The target was a bacterial DUF2442 domain-containing protein, or possibly one domain of it.

Target sequence: MAAAERRHTRAIAWDHTGDGVVPYRATIDGRVHEIRINDFPAEPLYTLLVDGEEVEDLDDWPVAWTRPATPQALLDKLANAKRT

Starting antibody Fv, numbered sequentially along each chain: VH: DVQLQESGPSLVKPSQTLSLTCSVTGDFVEFNAWSWIRKFPGNRLEYMGFVLPFGITEYNPSLKSRISITRDTSKNQYYLDLNSVTTEDTATYYCANGSGVYWGQGTLVTVSA VL: DIVLTQSPATLSVTPGNSVSLSCRASQSVSDKLHWYQQKSHESPRLLIKYATTRISGIPSRFSGSGSGTDFTLSINSVETEDFGMYFCQQSESLPVTFGGGTKLEIK

Co-folded model of the target and the binder:
Amino acid sequence: MAAAERRHTRAIAWDHTGDGVVPYRATIDGRVHEIRINDFPAEPLYTLLVDGEEVEDLDDWPVAWTRPATPQALLDKLANAKRT
Amino acid sequence: DVQLQESGPSLVKPSQTLSLTCSVTGDFVEFNAWSWIRKFPGNRLEYMGFVLPFGITEYNPSLKSRISITRDTSKNQYYLDLNSVTTEDTATYYCANGSGVYWGQGTLVTVSA
Amino acid sequence: DIVLTQSPATLSVTPGNSVSLSCRASQSVSDKLHWYQQKSHESPRLLIKYATTRISGIPSRFSGSGSGTDFTLSINSVETEDFGMYFCQQSESLPVTFGGGTKLEIK
């Protein structure tokens, strides 16, 4: 609870990994943070992983966190995958 | 503070297309799931469908390809189009985020000749 | 489609008493069952997610229990602001479905 609140108020600029399943990554205090997209709506849309361990599900992104635009190459890859 | 607001016509004639807009503030449409839900007279709720990050959509099969949910991330809006409406489509239409925590206020759409 | 059957359809209660609302699924939905409140002229308000997890800001008199096919929303010591419609919703299988609702009204 307290750790999540501190994490949510910290300004974090996420990088895009180029992966559609784990699209966001940041290194914070020497630990790798990743955001995974889950099988919505059976699961929450996102899960935060810290050094590969699930630490919380996210309903909404904290306002202090910034997200990069989705790379066009990934959008093209996902669109092509649907055709097969 | 995430806020959603529906806009569009309150009266639509049978066989026309019902088109609604959801305007979102406090979050970015690009990075969340966004849904349309309607409530019929008699308090029956129907989950119409949703759009995911990357533009992937999922629709209730009961709507038989009459439904389209689209988004414009530059305007931070997403949309409902429901084709070939009948009086049975009369309902209050809601937009909501994927988790169901944030809802618009709802807009009553009446389908009548 | 997974059918969610809510009972009773209407529940009359004197403020201060406790109530339980039932939601039964036609097949297992695991813990993917959620509860909404909707008062007259308002939008639905999410109370409980994943059968038991209360949403931030929801009073502790609301609690959820159950898994699989049988779920219960409990309201301890009903307050006058609690009257309205209550819906369950499952997200285990597409399409997402709602129950028919329970109307909680003053006795």

All structures and binding effects were computed rather than measured, and may be mistaken.

The first mutant carried heavy-chain S99N in CDR-H3, where the serine lay against target Asp59. In silico, its affinity was on par with that of the starting design, which remained the reference. Asparagine kept the same contact, suggesting that either small polar residue suited this acidic loop.

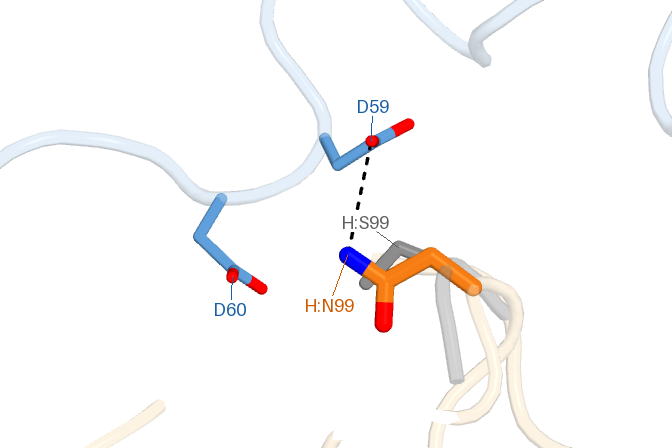
Heavy-chain S99N beside target Asp59 and Asp60, with the old side chain in gray, the new one in orange and target residues in blue. Dashes in these pictures mark polar contacts in a single prediction; the description keeps to bonds found in a majority of the models.

Heavy-chain L52V shortened a CDR-H2 leucine that rested on target Phe40. The mutant was predicted to bind about as well as the reference and was not retained. Valine still reached the ring, so the shorter hydrophobic side chain apparently sufficed.

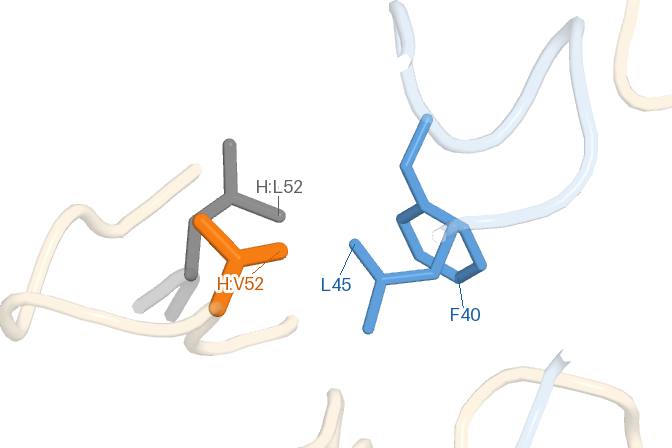
Heavy-chain L52V with target Phe40 and Leu45.

Heavy-chain F54V was combined with light-chain V96N. The CDR-H2 phenylalanine had packed against target Pro23, Ile37, Thr70 and Leu78, whereas the CDR-L3 valine only grazed target Pro41. When the pair was modeled, the complex was destabilized. Val54 touched only target Leu75 and Leu78, Asn96 remained peripheral, and heavy-chain Glu30 lost its hydrogen bonds to target Thr70. Removing the ring from a largely hydrophobic site was a plausible cause, although neither change was tested alone.

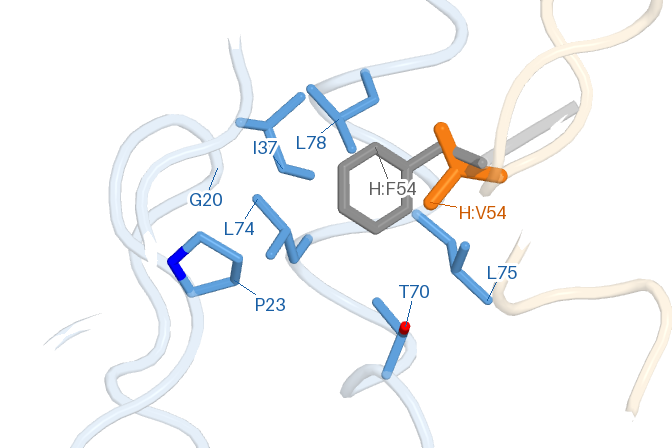
Heavy-chain F54V among target Pro23, Ile37, Thr70, Leu75 and Leu78.

Heavy-chain G98A added a methyl group in CDR-H3, where glycine had scarcely reached target Phe40. With this change, predicted association deteriorated. Alanine packed against Phe40, so the contacts did not explain the decline; the loop may have needed glycine's conformational freedom.

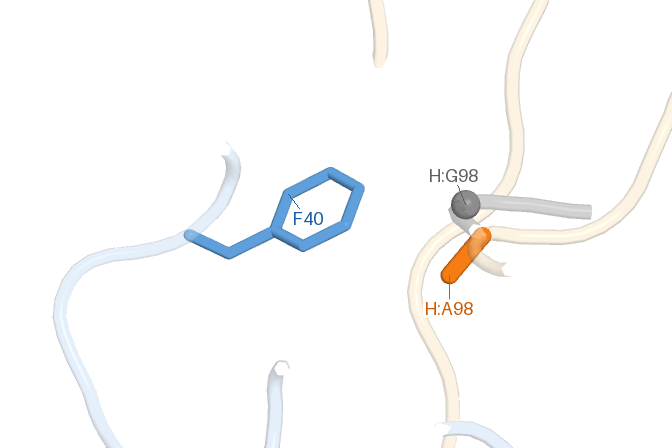
Heavy-chain G98A next to target Phe40.

Light-chain S91A altered a CDR-L3 serine that packed on target Pro41, hydrogen-bonded to its backbone, and formed a main-chain hydrogen bond with target Ala42. Computed affinity matched that of the reference, which was kept. Alanine lost the bond to Pro41 but preserved the other interactions, implying that the hydroxyl contributed little.

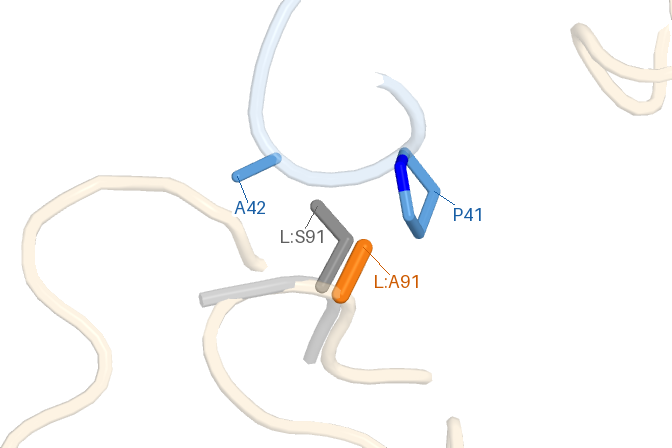
Light-chain S91A with target Pro41 and Ala42.

Heavy-chain A33S placed a hydroxyl on a CDR-H1 residue that abutted target Phe40. Binding was predicted to be about the same, and the change was set aside. Serine maintained the contact, but the pose shifted. Heavy-chain Phe28 settled against target Arg67, Pro68 and Ala69, while heavy-chain Glu30, Phe31 and Phe50 lost contacts with the target's Thr70 backbone, Arg67 and Phe40, respectively. These gains and losses may have canceled.

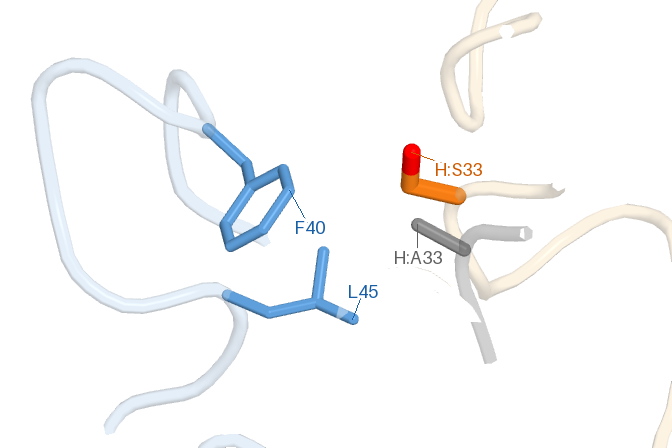
Heavy-chain A33S near target Phe40 and Leu45.

Heavy-chain F31D replaced a CDR-H1 phenylalanine that packed against target Arg67 and Pro68 and hydrogen-bonded through its backbone to target Tyr46. In the model, the complex was stabilized, and this mutant became the reference. Aspartate formed a salt bridge with Arg67, while its backbone bonded to both Tyr46 and target Trp61. Pairing with the arginine's charge probably outweighed the loss of ring packing and of the hydrogen bonds between heavy-chain Glu30 and target Thr70.

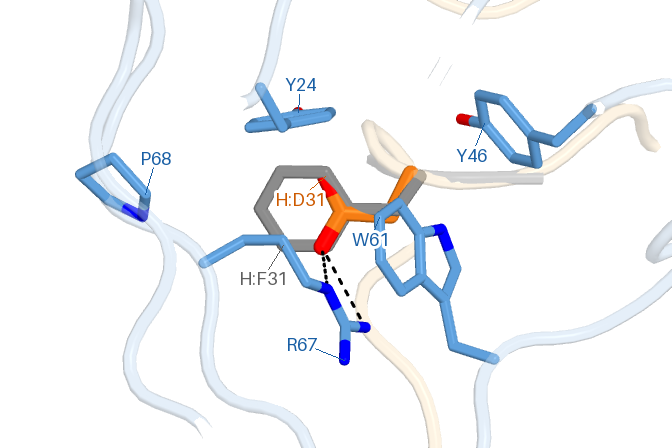
Heavy-chain F31D with target Tyr46, Trp61, Arg67 and Pro68.

Heavy-chain D31L then exchanged that aspartate, the partner of target Arg67, Tyr46 and Trp61, for an uncharged residue of similar size. Modeled association weakened. Leucine packed on Arg67 and retained the backbone bond to Tyr46, but lost the salt bridge and the bond to Trp61. Aspartate had thus outperformed both hydrophobic residues, consistent with a preference for negative charge.

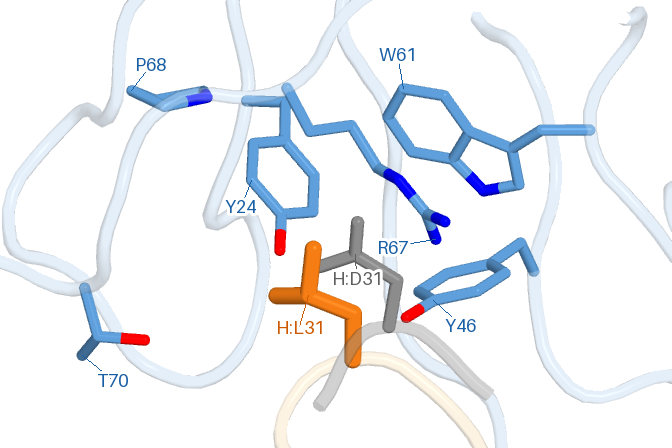
Heavy-chain D31L with target Tyr46, Trp61 and Arg67.

Heavy-chain G55Y introduced a ring in CDR-H2, where the glycine backbone hydrogen-bonded to target Lys82. In silico, affinity declined relative to the reference. The bond disappeared and tyrosine made only glancing contact with the lysine, so the added bulk may have disturbed the loop without supplying useful packing.

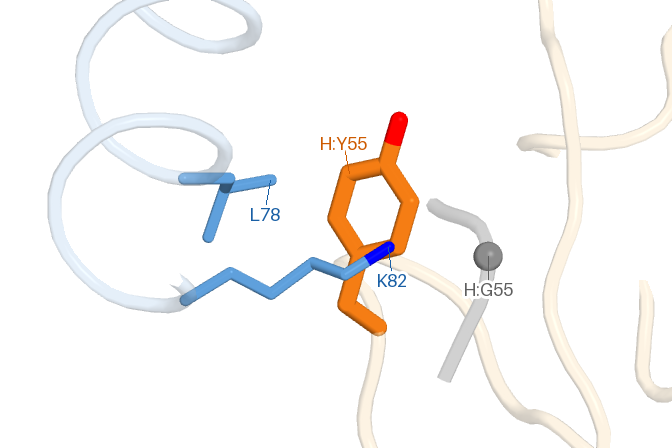
Heavy-chain G55Y near target Leu78 and Lys82.

Heavy-chain S99P revisited the serine beside target Asp59, which in the current reference also hydrogen-bonded to target Asp60. This mutant was predicted to bind less well. Proline kept the Asp59 contact but could not donate a hydrogen bond. Heavy-chain Asp31 gained packing on target Trp61, but heavy-chain Asp27 lost its salt bridge to target Arg67 and heavy-chain Phe54 left target Gly20. Since asparagine had been tolerated, proline's rigidity or lack of a donor was the likely problem.

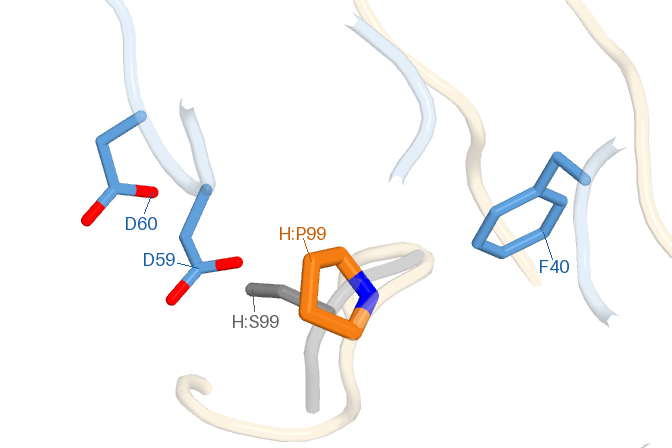
Heavy-chain S99P with target Phe40, Asp59 and Asp60.

Heavy-chain F54Y added a hydroxyl to the ring then lying among target Gly20, Pro23, Ile37, Thr70, Leu74 and Leu78. When it was modeled, the complex became more stable, and the change was carried forward. Tyrosine hydrogen-bonded to the Gly20 backbone and preserved most of the packing, giving up Pro23 but reaching target Leu75. Elsewhere, heavy-chain Asp31 gained packing on target Trp61, and heavy-chain Asn32 lost its bond to target Asp60. The site appeared to reward a ring that filled it while also satisfying a polar backbone group.

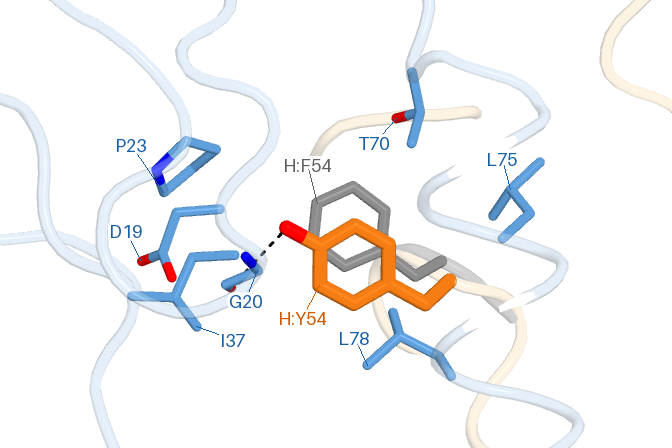
Heavy-chain F54Y among target Gly20, Pro23, Ile37, Thr70, Leu75 and Leu78.

Light-chain K32R changed a CDR-L1 lysine that lay on target Ala42 and hydrogen-bonded to its backbone. Predicted association held steady, and lysine was retained. Arginine reproduced both interactions, presumably because it too offered a long side chain ending in a donor.

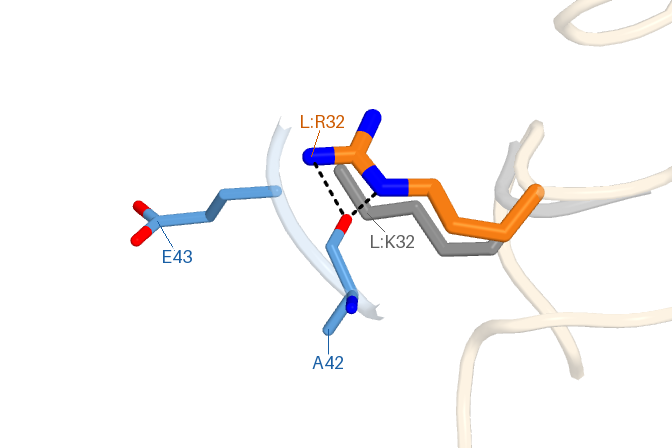
Light-chain K32R beside target Ala42 and Glu43.

Light-chain S91A was examined again in the updated reference, where the serine still engaged target Pro41 and Ala42. Computed affinity was comparable, leaving the reference in place. As before, only the bond to the Pro41 backbone was lost, suggesting that close fit and main-chain pairing mattered more than the hydroxyl.

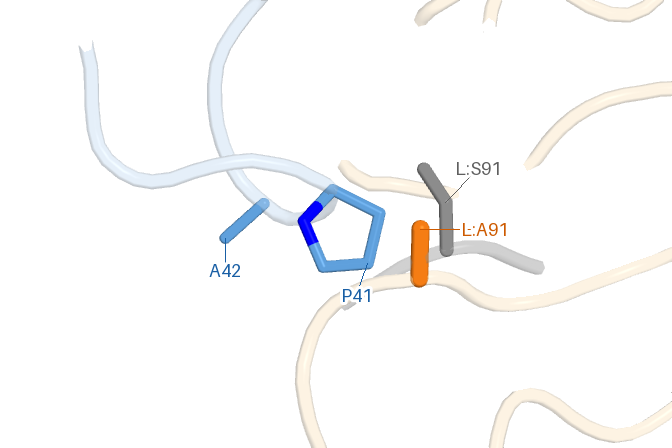
Light-chain S91A against target Pro41 and Ala42.

Light-chain R54L altered a CDR-L2 arginine that had no persistent contact with the target. The mutant was expected to bind about equally well and was not adopted. Leucine likewise made no lasting contact, which probably explained the tolerance. A hydrogen bond appeared between heavy-chain Asp31 and target Tyr24, without evident benefit.

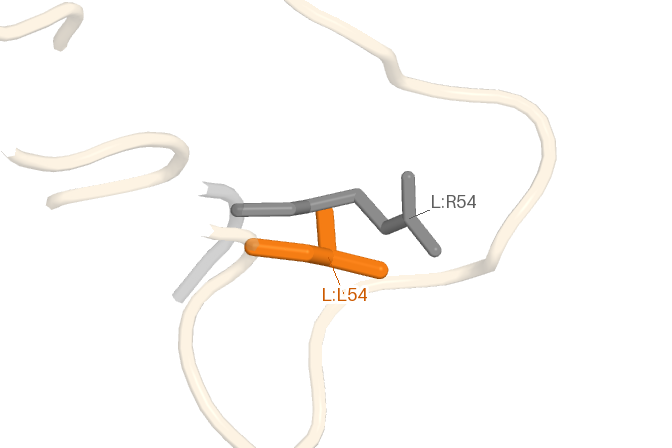
Light-chain R54L, with no target residue near enough to be drawn.

Light-chain K49H replaced a framework lysine that formed a salt bridge with target Asp59. The modeled stability of the complex was essentially unaffected, and the reference stood. Histidine only brushed the aspartate, so this salt bridge apparently contributed little net energy.

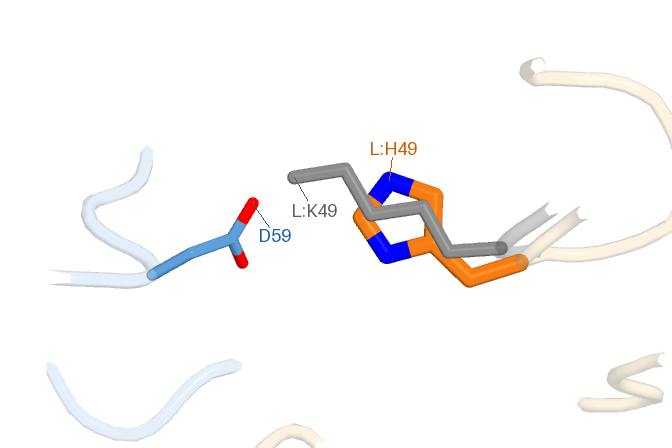
Light-chain K49H with target Asp59.

Heavy-chain F28S was paired with light-chain Y50R. The CDR-H1 phenylalanine had made marginal contact with target Arg67, and the CDR-L2 tyrosine had rested on target Pro44. With both changes, predicted association improved, and this mutant became the reference. Ser28 remained marginal, whereas Arg50 traded the Pro44 contact for a salt bridge with target Asp59. Heavy-chain Glu30 gained packing on target Ala69 and Thr70, and heavy-chain Asp31 bonded to target Tyr24, while light-chain Lys32 lost its bond to target Ala42. The new charge pair may have helped, but its effect could not be separated from that of F28S.

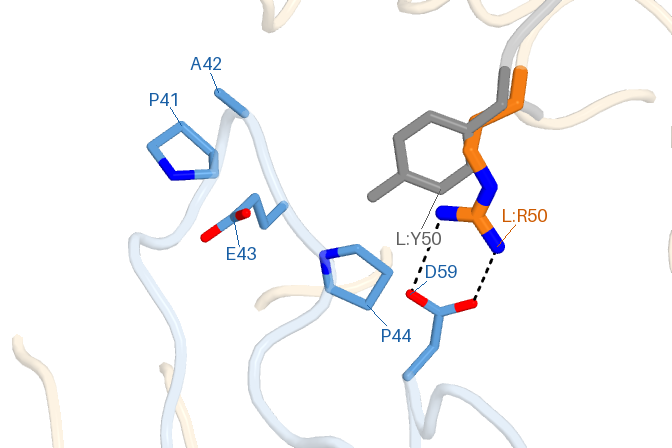
Light-chain Y50R with target Pro41, Ala42, Glu43, Pro44 and Asp59.

Heavy-chain S28R put a long, basic side chain where serine had hardly touched target Arg67. In silico, affinity fell below that of the reference. Arginine packed on Arg67 and hydrogen-bonded to the target backbone there and at Pro68, but brought positive charges close together. Heavy-chain Asn32 regained its bond to target Asp60, while heavy-chain Glu30 lost its Ala69 packing and Thr70 hydrogen bonds. Repulsion, perhaps with this rearrangement, probably outweighed the added contacts.

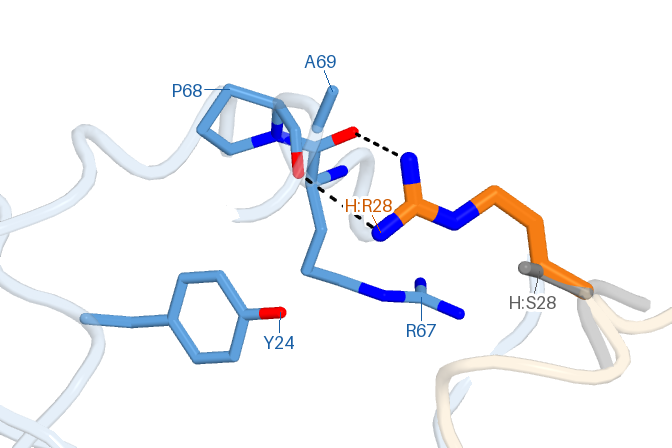
Heavy-chain S28R near target Tyr24, Arg67, Pro68 and Ala69.

The best design therefore combined heavy-chain F28S, F31D and F54Y with light-chain Y50R. It was predicted to bind far better than the starting antibody, and its interface was modeled with confidence.

Final sequence: VH: DVQLQESGPSLVKPSQTLSLTCSVTGDSVEDNAWSWIRKFPGNRLEYMGFVLPYGITEYNPSLKSRISITRDTSKNQYYLDLNSVTTEDTATYYCANGSGVYWGQGTLVTVSA VL: DIVLTQSPATLSVTPGNSVSLSCRASQSVSDKLHWYQQKSHESPRLLIKRATTRISGIPSRFSGSGSGTDFTLSINSVETEDFGMYFCQQSESLPVTFGGGTKLEIK

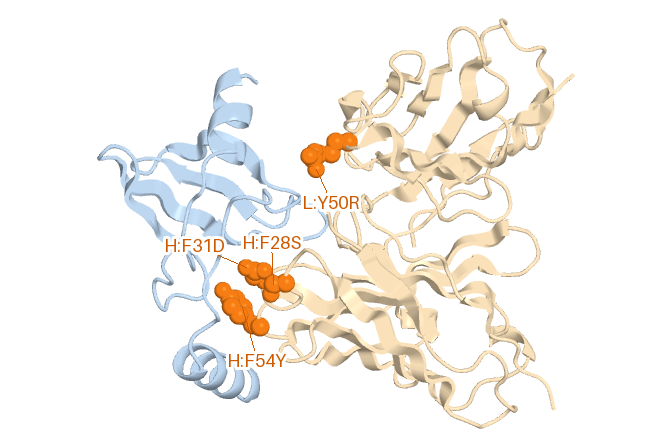
The final complex, with the target in pale blue, the binder in pale orange and side chains differing from the start as orange spheres.

Overall, the predictions favored an aromatic ring at heavy-chain position 54, preferably tyrosine, to pack between the target's Thr70 and helical leucines and bond to its Gly20 backbone. Around target Arg67 they favored negative charge, supplied by heavy-chain Asp31 alongside Asp27. The target's acidic Asp59 and Asp60 were met by polar heavy-chain Asn97 and Ser99 and basic light-chain Lys49 and Arg50, although Lys49 was replaceable and Arg50 was tested only together with heavy-chain Ser28. The target loop from Phe40 to Ala42 was held mainly by nonpolar packing from heavy-chain Ala33, Phe50 and Leu52 and light-chain Leu94, with a small residue at light-chain position 91 pairing with its backbone. Conservative changes around this loop generally brought no predicted gain. In the heavy chain, the models argued against arginine at 28, hydrophobic residues at 31, proline at 99, and enlarging the glycines at 55 and 98, even where a larger residue added contact.